Target, a PIN domain nuclease from Pelagicoccus: MKVIVDTDVWSEALRRKKGKKSAYVDELIDLIQEGRIEMIGPIRMEVLSGIRESHIFDSFSERLAAFPDRSIPSEVYVLAARFFNLCRSKGIQGSNTDFIISACSVHWSTPILSKDKDYLLYQKHIPIEIIQPRMKKG

Starting minibinder, 78 residues: MLTREELKAEVLRVADETKEIFRRSRGDDDIDEIDEVLAFQFAANAIRARHPDDGTGLLEEVVRYLRRMLRRRRRRRR

The predicted pose of the binder on its target:
């Protein structure tokens, strides 16, 4: 089963140089090794747009090139807009990217790995699946 | 026609080349755990591009085997 890995997990993983422990980075590593990454253009753009230094930008772009973007059809963007409006009607503000990710997740039945607790608020009103890092056995 | 051992060697060779590119792009000699798995994913994709019809499944078996071996070795280091 594929997993959509959110921007914050990618950014934490790619900015690290050495050895610092993170359950989210460990989970991302396991998902990569299991061939379970579902990448989409909005996440790629959001990761890269946060980088001012061009050689760091190019470095991250090269690393993310390991994953082709899955095409997002118009009906998923329409669903994202419905989710945006529904959550806003409940007093919950989120970004366009959050709701595009959420709509992809629902449309493809693909869980989301994210550190952003706002997804727990969205989950009250839209049918997304949020997963946590697996505990290591051993 | 590549054998299992020839595929292993090609995936490892391309992964090593990719790791060298990553070292240069970071500006230091150390790559970390994420870079190793990304280089392997990139290498697997590059070798898949030579076999677009995916007829045998042998490459996927080789990639899974190599990932498992590398994962075990890395977990034994701190």
């Amino acid at each position: 089963m594929k997993v959509i890995v959110d921007t914050d997990v990618w950014s934490e993983a790619l900015r690290r140089k050495k050895g610092k422990k993170s359950a989210y980075v460990d989970e991302l590593i396991d998902l990569i090794q299991e061939g379970r990454i579902e990448m989409i253009g909005p996440i790629r753009m959001e990761v890269l747009s946060g980088i001012r230094e061009s050689h760091i930008f190019d470095s991250f772009s090269e690393r993310l090139a390991a994953f082709p973007d899955r095409s997002i059809p118009s009906e998923v963007y329409v669903l994202a807009a419905r989710f945006f409006n529904l959550c806003r009607s409940k007093g919950i503000q989120g970004s366009n990217t959050d709701f595009i990710i959420s709509a992809c997740s629902v449309h493809w039945s693909t869980p989301i790995l994210s550190k952003d607790k706002d997804y727990l608020l969205y989950q009250k009103h839209i049918p997304i699946e949020i997963i946590q890092p697996r505990m290591k056995k051993g | 026609m590549l054998t299992r051992e020839e595929l292993k060697a090609e995936v490892l060779r391309v992964a090593d080349e990719t790791k060298e590119i990553f070292r240069r792009s970071r500006g230091d000699d150390d790559i970390d755990e994420i870079d190793e798995v990304l280089a392997f994913q990139f290498a697997a994709n590059a070798i898949r591009a030579r076999h677009p019809d995916d007829g045998t499944g042998l490459l996927e078996e080789v990639v899974r085997y190599l990932r498992r071996m590398l994962r075990r070795r890395r977990r034994r280091r701190r």

The site is mostly helical. In the starting design, the binder's second helix lies across the target's A13, L28, I29, I32, Q33, R63, A65, A66 and F67. Its first helix reaches the target's L14, S59 and R63, and its third meets Q33. Nothing here has been measured: all structures and effects on binding are predictions.

Each candidate is built on the best design so far, the template, and compared with it. Edits always refer to the binder.

F42L gives a large increase in predicted binding. Position 42, on the second helix, rests against the target's A65 and A66 with either side chain, while binder R67 loses its hydrogen bond and packing with target Q33. The contacts don't explain the gain, though leucine may fit this alanine surface more easily than a rigid ring does. This candidate becomes the template.

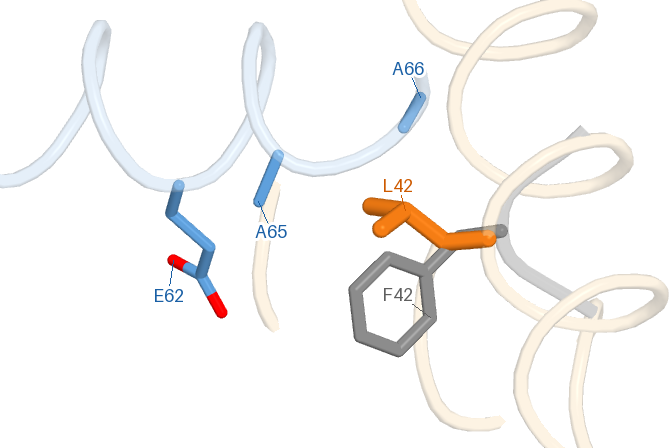
F42L beside target E62, A65 and A66, with the old side chain in gray, the new one in orange and target residues in blue. The close-ups each come from a single predicted structure, whose polar contacts are dashed; the description keeps to bonds found in a majority of the models.

R71K is predicted to be a hit comparable to the template. On the third helix, lysine keeps arginine's salt bridge to target E34 and its packing against Q33, but stops packing against E34. Either positive side chain seems adequate here, and the edit is not kept.

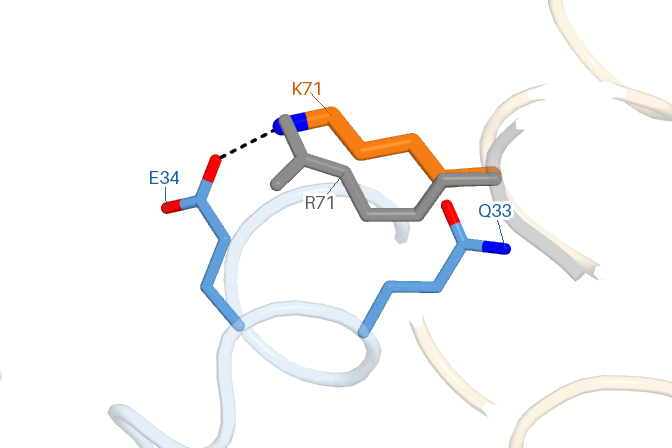
R71K with target Q33 and E34.

L38V makes no real difference to modelled complex formation. Leucine, on the second helix, sits against the target's I32, R63 and F67, and the shorter valine reaches only R63 and F67. The I32 contact therefore looks dispensable. The template stays.

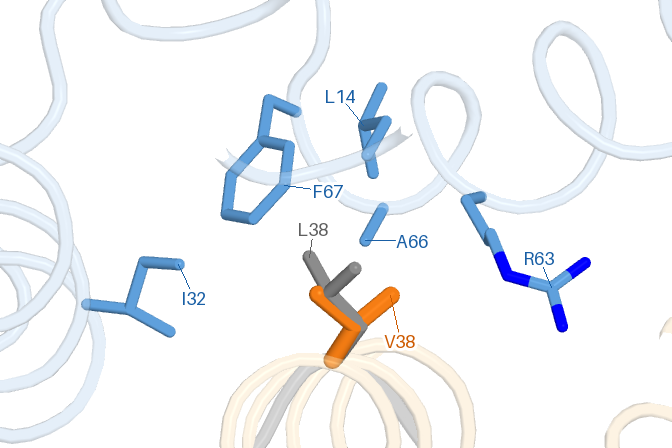
L38V among target L14, I32, R63, A66 and F67.

For S25Y/L42E/R74K, the model indicates severely impaired binding. Tyrosine replaces the first-helix serine's hydrogen bonds to target S59 and R63 with packing against S59. Glutamate at 42 gives up leucine's fit against A65 and A66 and only grazes A66 and E62, a like charge. Position 74 has little contact either way. Both the lost hydrogen bonds and an acid on a nonpolar patch are plausible costs, and all three edits are dropped.

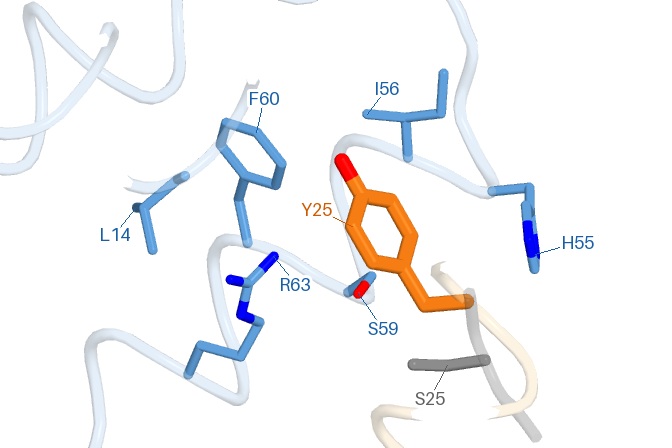
S25Y with target L14, H55, I56, S59, F60 and R63.

The predicted effect of R67F/R71K on binding is favorable. Arginine at 67 only brushes the target in the template, whereas phenylalanine packs against target Q33, with a backbone hydrogen bond to it as well. K71 forms a salt bridge with target D30, in place of arginine's with E34. Since R71K alone was neutral, the ring is the likelier contributor, perhaps by seating the third helix against Q33. Both edits enter the template.

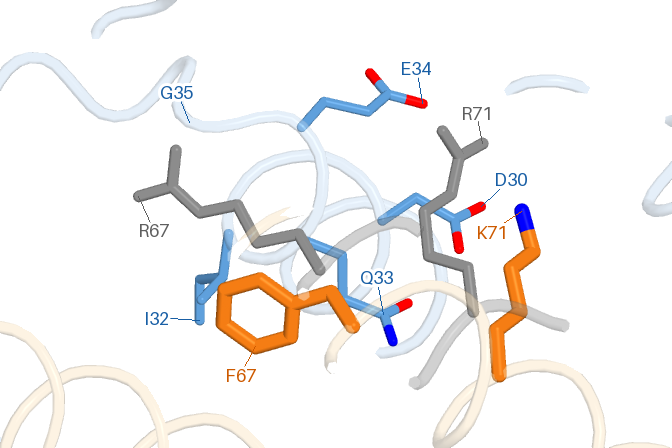
R67F and R71K with target D30, I32, Q33, E34 and G35.

R26Y/D32E/R78A brings a decrease in predicted binding. Tyrosine packs against target R16 and R63 and removes a positive charge near R63, but forfeits arginine's hydrogen bond to the L14 backbone. Binder S25 also loses its bond to R63. Loop position 32 remains marginal, and 78 has no stable contact. The lost hydrogen bonds may outweigh the relief from repulsion. The template is unchanged.

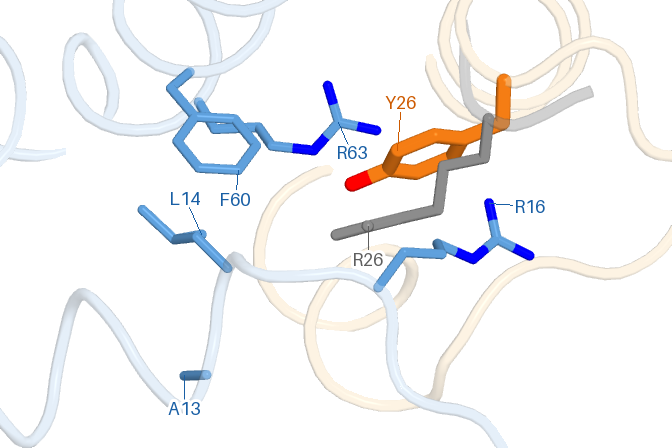
R26Y with target A13, L14, R16, F60 and R63.

L42F/F67Q is expected to be a far weaker hit than the template. The restored phenylalanine at 42 still meets target A65 and A66. Glutamine at 67 still lies against Q33, but the backbone hydrogen bond is gone. Elsewhere, binder R26 loses its bond to target L14, and binder I34 leaves A13. Undoing the helpful F42L probably accounts for part of the drop. Neither edit is kept.

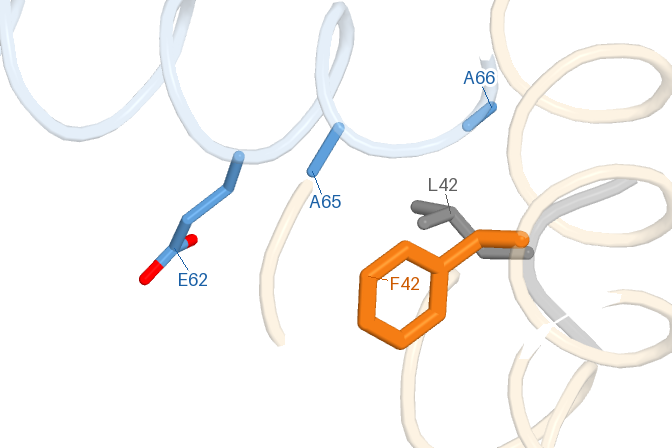
L42F beside target E62, A65 and A66.

L42V/K71R means a loss for modelled complex formation. Valine reaches target A66 but not A65, and arginine at 71 gives up the D30 salt bridge, only skimming Q33 and E34. Binder I34 and V37 also lose packing with target A13 and I29, respectively. Valine may be too short here, and it is less helix-friendly than leucine, but the two edits can't be separated. The template stands.

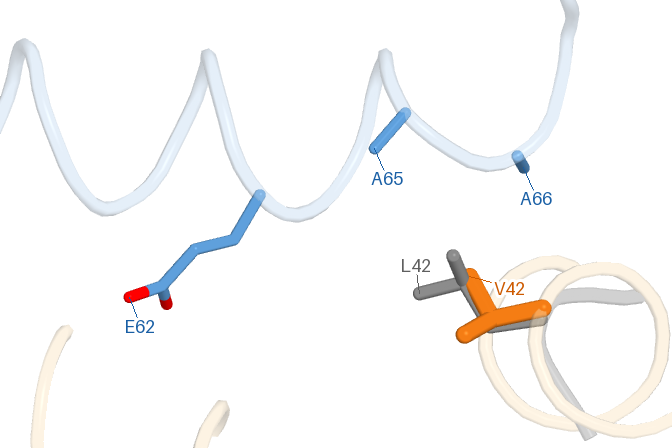
L42V beside target E62, A65 and A66.

With S25L/L38I, predicted binding is essentially unaltered. The binder, however, adopts a different pose. L25 packs against the target's L14, I51 and I56, where serine had bonded to S59 and R63. Position 38 moves from target R63 and F67 to A13, V25 and I29. The tie therefore says little about either edit in the original pose, and neither is adopted.

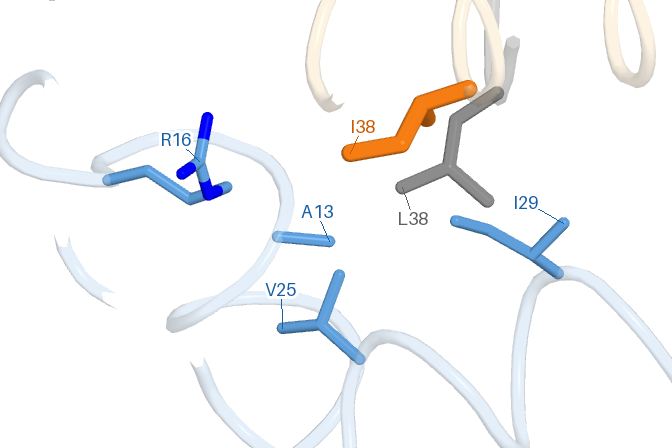
L38I with target A13, R16, V25 and I29, the old binder overlaid on the new pose.

The effect of R26L/L38I/L59A on computed binding is detrimental. Leucine at 26 rests against target R16, but its side chain cannot donate arginine's hydrogen bond to L14. Binder S25 loses its bonds to S59 and R63, and binder D30 its salt bridge to target K18. I38 keeps leucine's partners, and position 59 stays off the interface. As with R26Y, a weakened polar network on the first helix is a reasonable suspect. These edits are discarded.

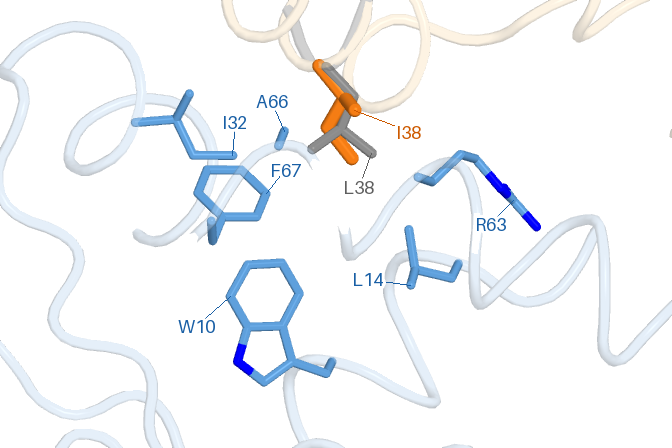
L38I among target W10, L14, I32, R63, A66 and F67.

I21R/S25L/R72A produces a decrease in predicted binding. On the first helix, arginine at 21 turns a glancing contact with target E62 into a salt bridge. Leucine at 25 trades serine's hydrogen bonds for packing against D58, S59 and E62, a polar surface that probably suits it poorly. Position 72 has no lasting contact, and binder V37 loses target I29. The new bridge does not rescue the combination, so the template stays.

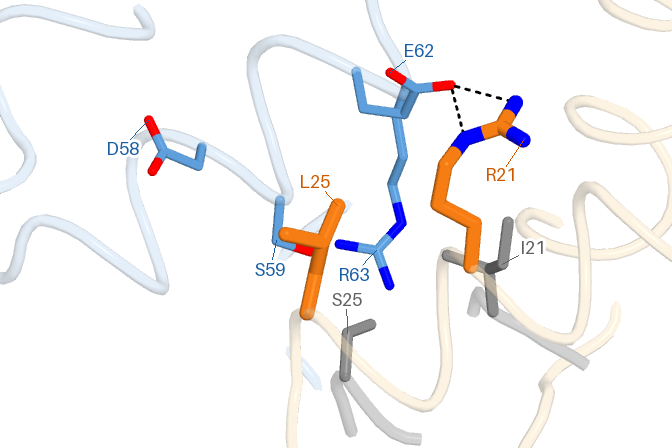
I21R and S25L with target D58, S59, E62 and R63.

L12E/D30V/L42F models as a weaker hit than the template. Position 12 is away from the interface. In the binder's loop, valine at 30 swaps a salt bridge with target K18 for packing and a backbone hydrogen bond with R16, while binder S25 loses its bond to S59. F42 again meets A65 and A66. That reversal could explain the decline by itself, so the other edits are hard to judge. None is retained.

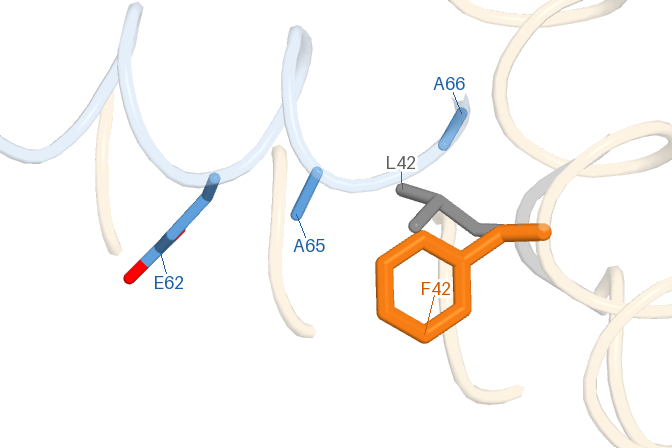
L42F with target E62, A65 and A66.

The predicted consequence of F22H/R74Y for complex formation is a loss. Phenylalanine at 22 spans target E62 and R63, while the smaller, more polar histidine contacts only R63. Tyrosine at 74 loses arginine's hydrogen bond to Q33 and finds no steady replacement. Binder S25, R26 and I34 shed contacts too, suggesting a loosening across the interface. The template is unchanged.

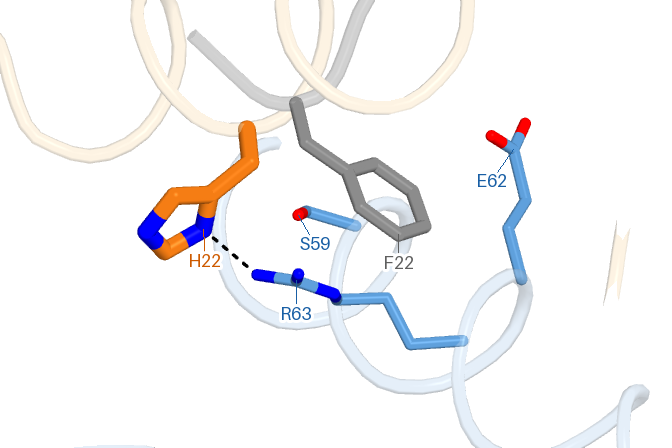
F22H with target S59, E62 and R63.

For L42F/F67M, the prediction is impaired binding. F42 keeps target A65 and A66, and methionine preserves both the packing and the backbone hydrogen bond with Q33, so the contacts offer no explanation. The drop is milder than with L42F/F67Q, which differs only at 67. That suggests a nonpolar side chain serves better there than a polar amide. Neither edit is kept.

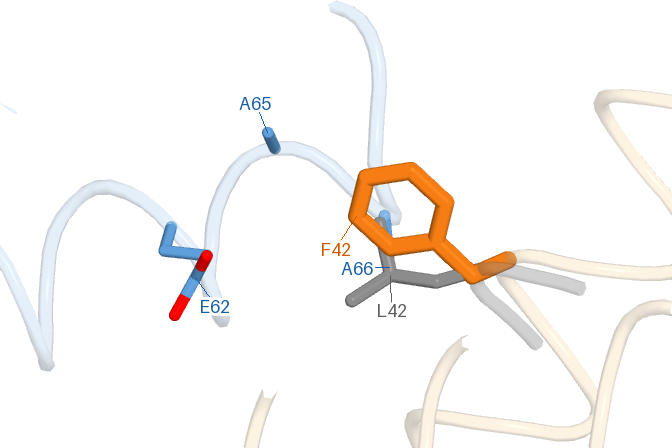
L42F near target E62, A65 and A66.

I21R/E33D/L38I has a favorable effect on predicted binding. R21 again forms a salt bridge with target E62, this time with binder S25 in place. On the second helix, shortening glutamate to aspartate at 33 gives up most of the contact with target I29, but also takes a negative charge away from target D26. I38 packs against target R63 and F67, as leucine did. Better charge matching is a plausible reason, though no edit is isolated. All three join the template.

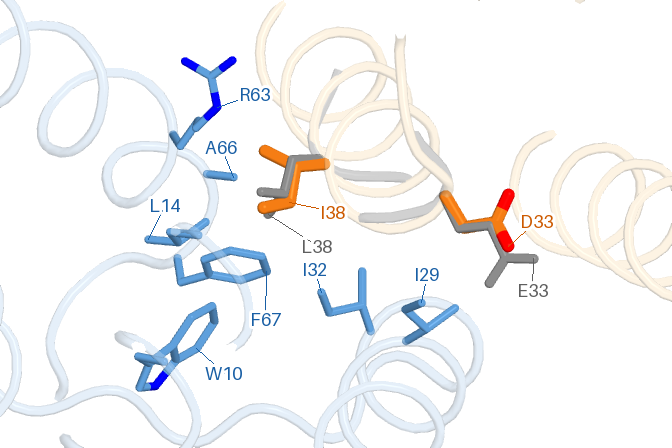
E33D and L38I with target W10, L14, I29, I32, R63, A66 and F67.

S25L/L70Q gives a decrease in predicted binding. Leucine again replaces serine's hydrogen bonds with packing, here against target S59 and E62. Position 70 goes from a faint contact with Q33 to no steady one. Binder L42 loses target A65, binder F67 its backbone bond to Q33, and binder R74 its salt bridge to target D30. The result fits a preference for serine in this pose, although glutamine could also unsettle the third helix. The template stays.

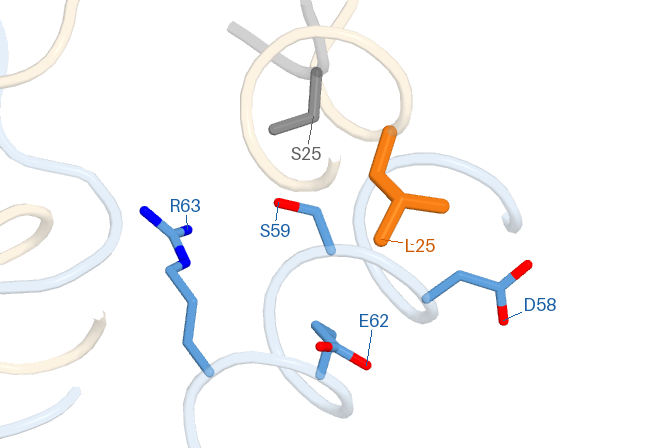
S25L with target D58, S59, E62 and R63.

I34E/D35A/L42I is predicted to be a far weaker hit than the template. The model cannot place this binder with confidence, so only the old contacts are informative. I34 packed against the target's A13, L28 and I29, D35 formed a salt bridge with R63, and L42 met E62, A65 and A66. Putting a charge on a hydrophobic patch while deleting a salt bridge is probably costly, but the share of each edit is unknown. All three are dropped.

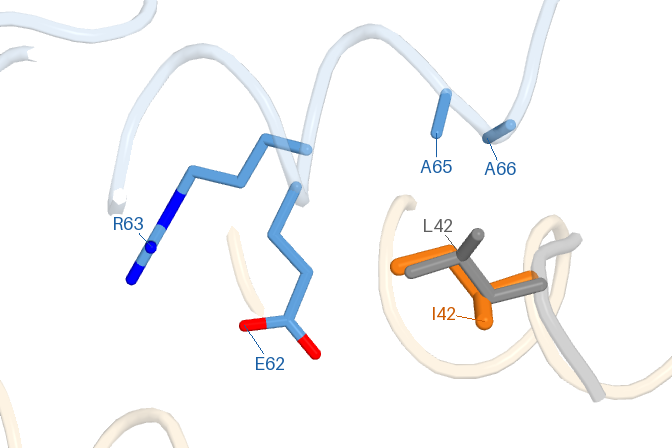
L42I with target E62, R63, A65 and A66, the variant overlaid on the earlier design's pose.

The best design overall carries I21R/E33D/L38I/F42L/R67F/R71K. Its predicted binding is far better than the starting design's, and its interface is modelled with confidence.

Final sequence: MLTREELKAEVLRVADETKERFRRSRGDDDIDDIDEVIAFQLAANAIRARHPDDGTGLLEEVVRYLFRMLKRRRRRRR

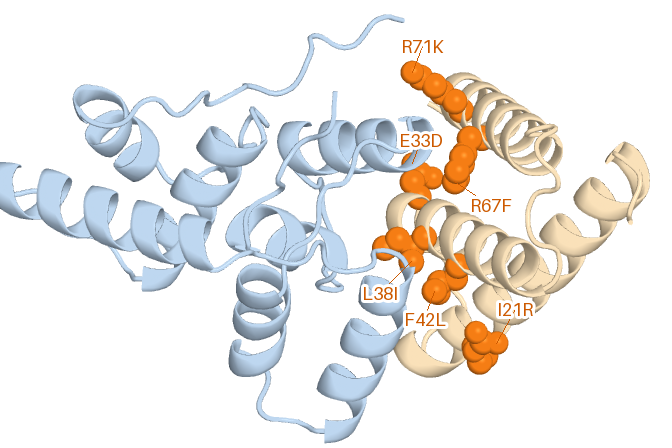
The whole final complex, with the target in pale blue, the binder in pale orange and side chains that differ from the start as orange spheres.

Against this target, the predictions favor a largely nonpolar face on the binder's second helix. I34 and V37 cover the patch around target I29, and position 38 accepts leucine, valine or isoleucine against target R63 and F67. The clearest preference is leucine over phenylalanine at 42, against target A65 and A66. Binder Q41 and N45 add contacts with A66. On the third helix, phenylalanine at 67 is favored against target Q33, with R74 bonding to target Q33 and D30.

Around that face, the predictions favor matched polar groups: binder R21 opposite target E62, D32 opposite R16, D35 opposite R63, S25 bonding to S59 and R63, and R26 reaching the L14 backbone. Binder F22 packs against E62 and R63. They argue against acids at 34 or 42, bulky replacements for S25 in this pose, and giving up the hydrogen bond at 26, though those warnings all come from edits made in combination.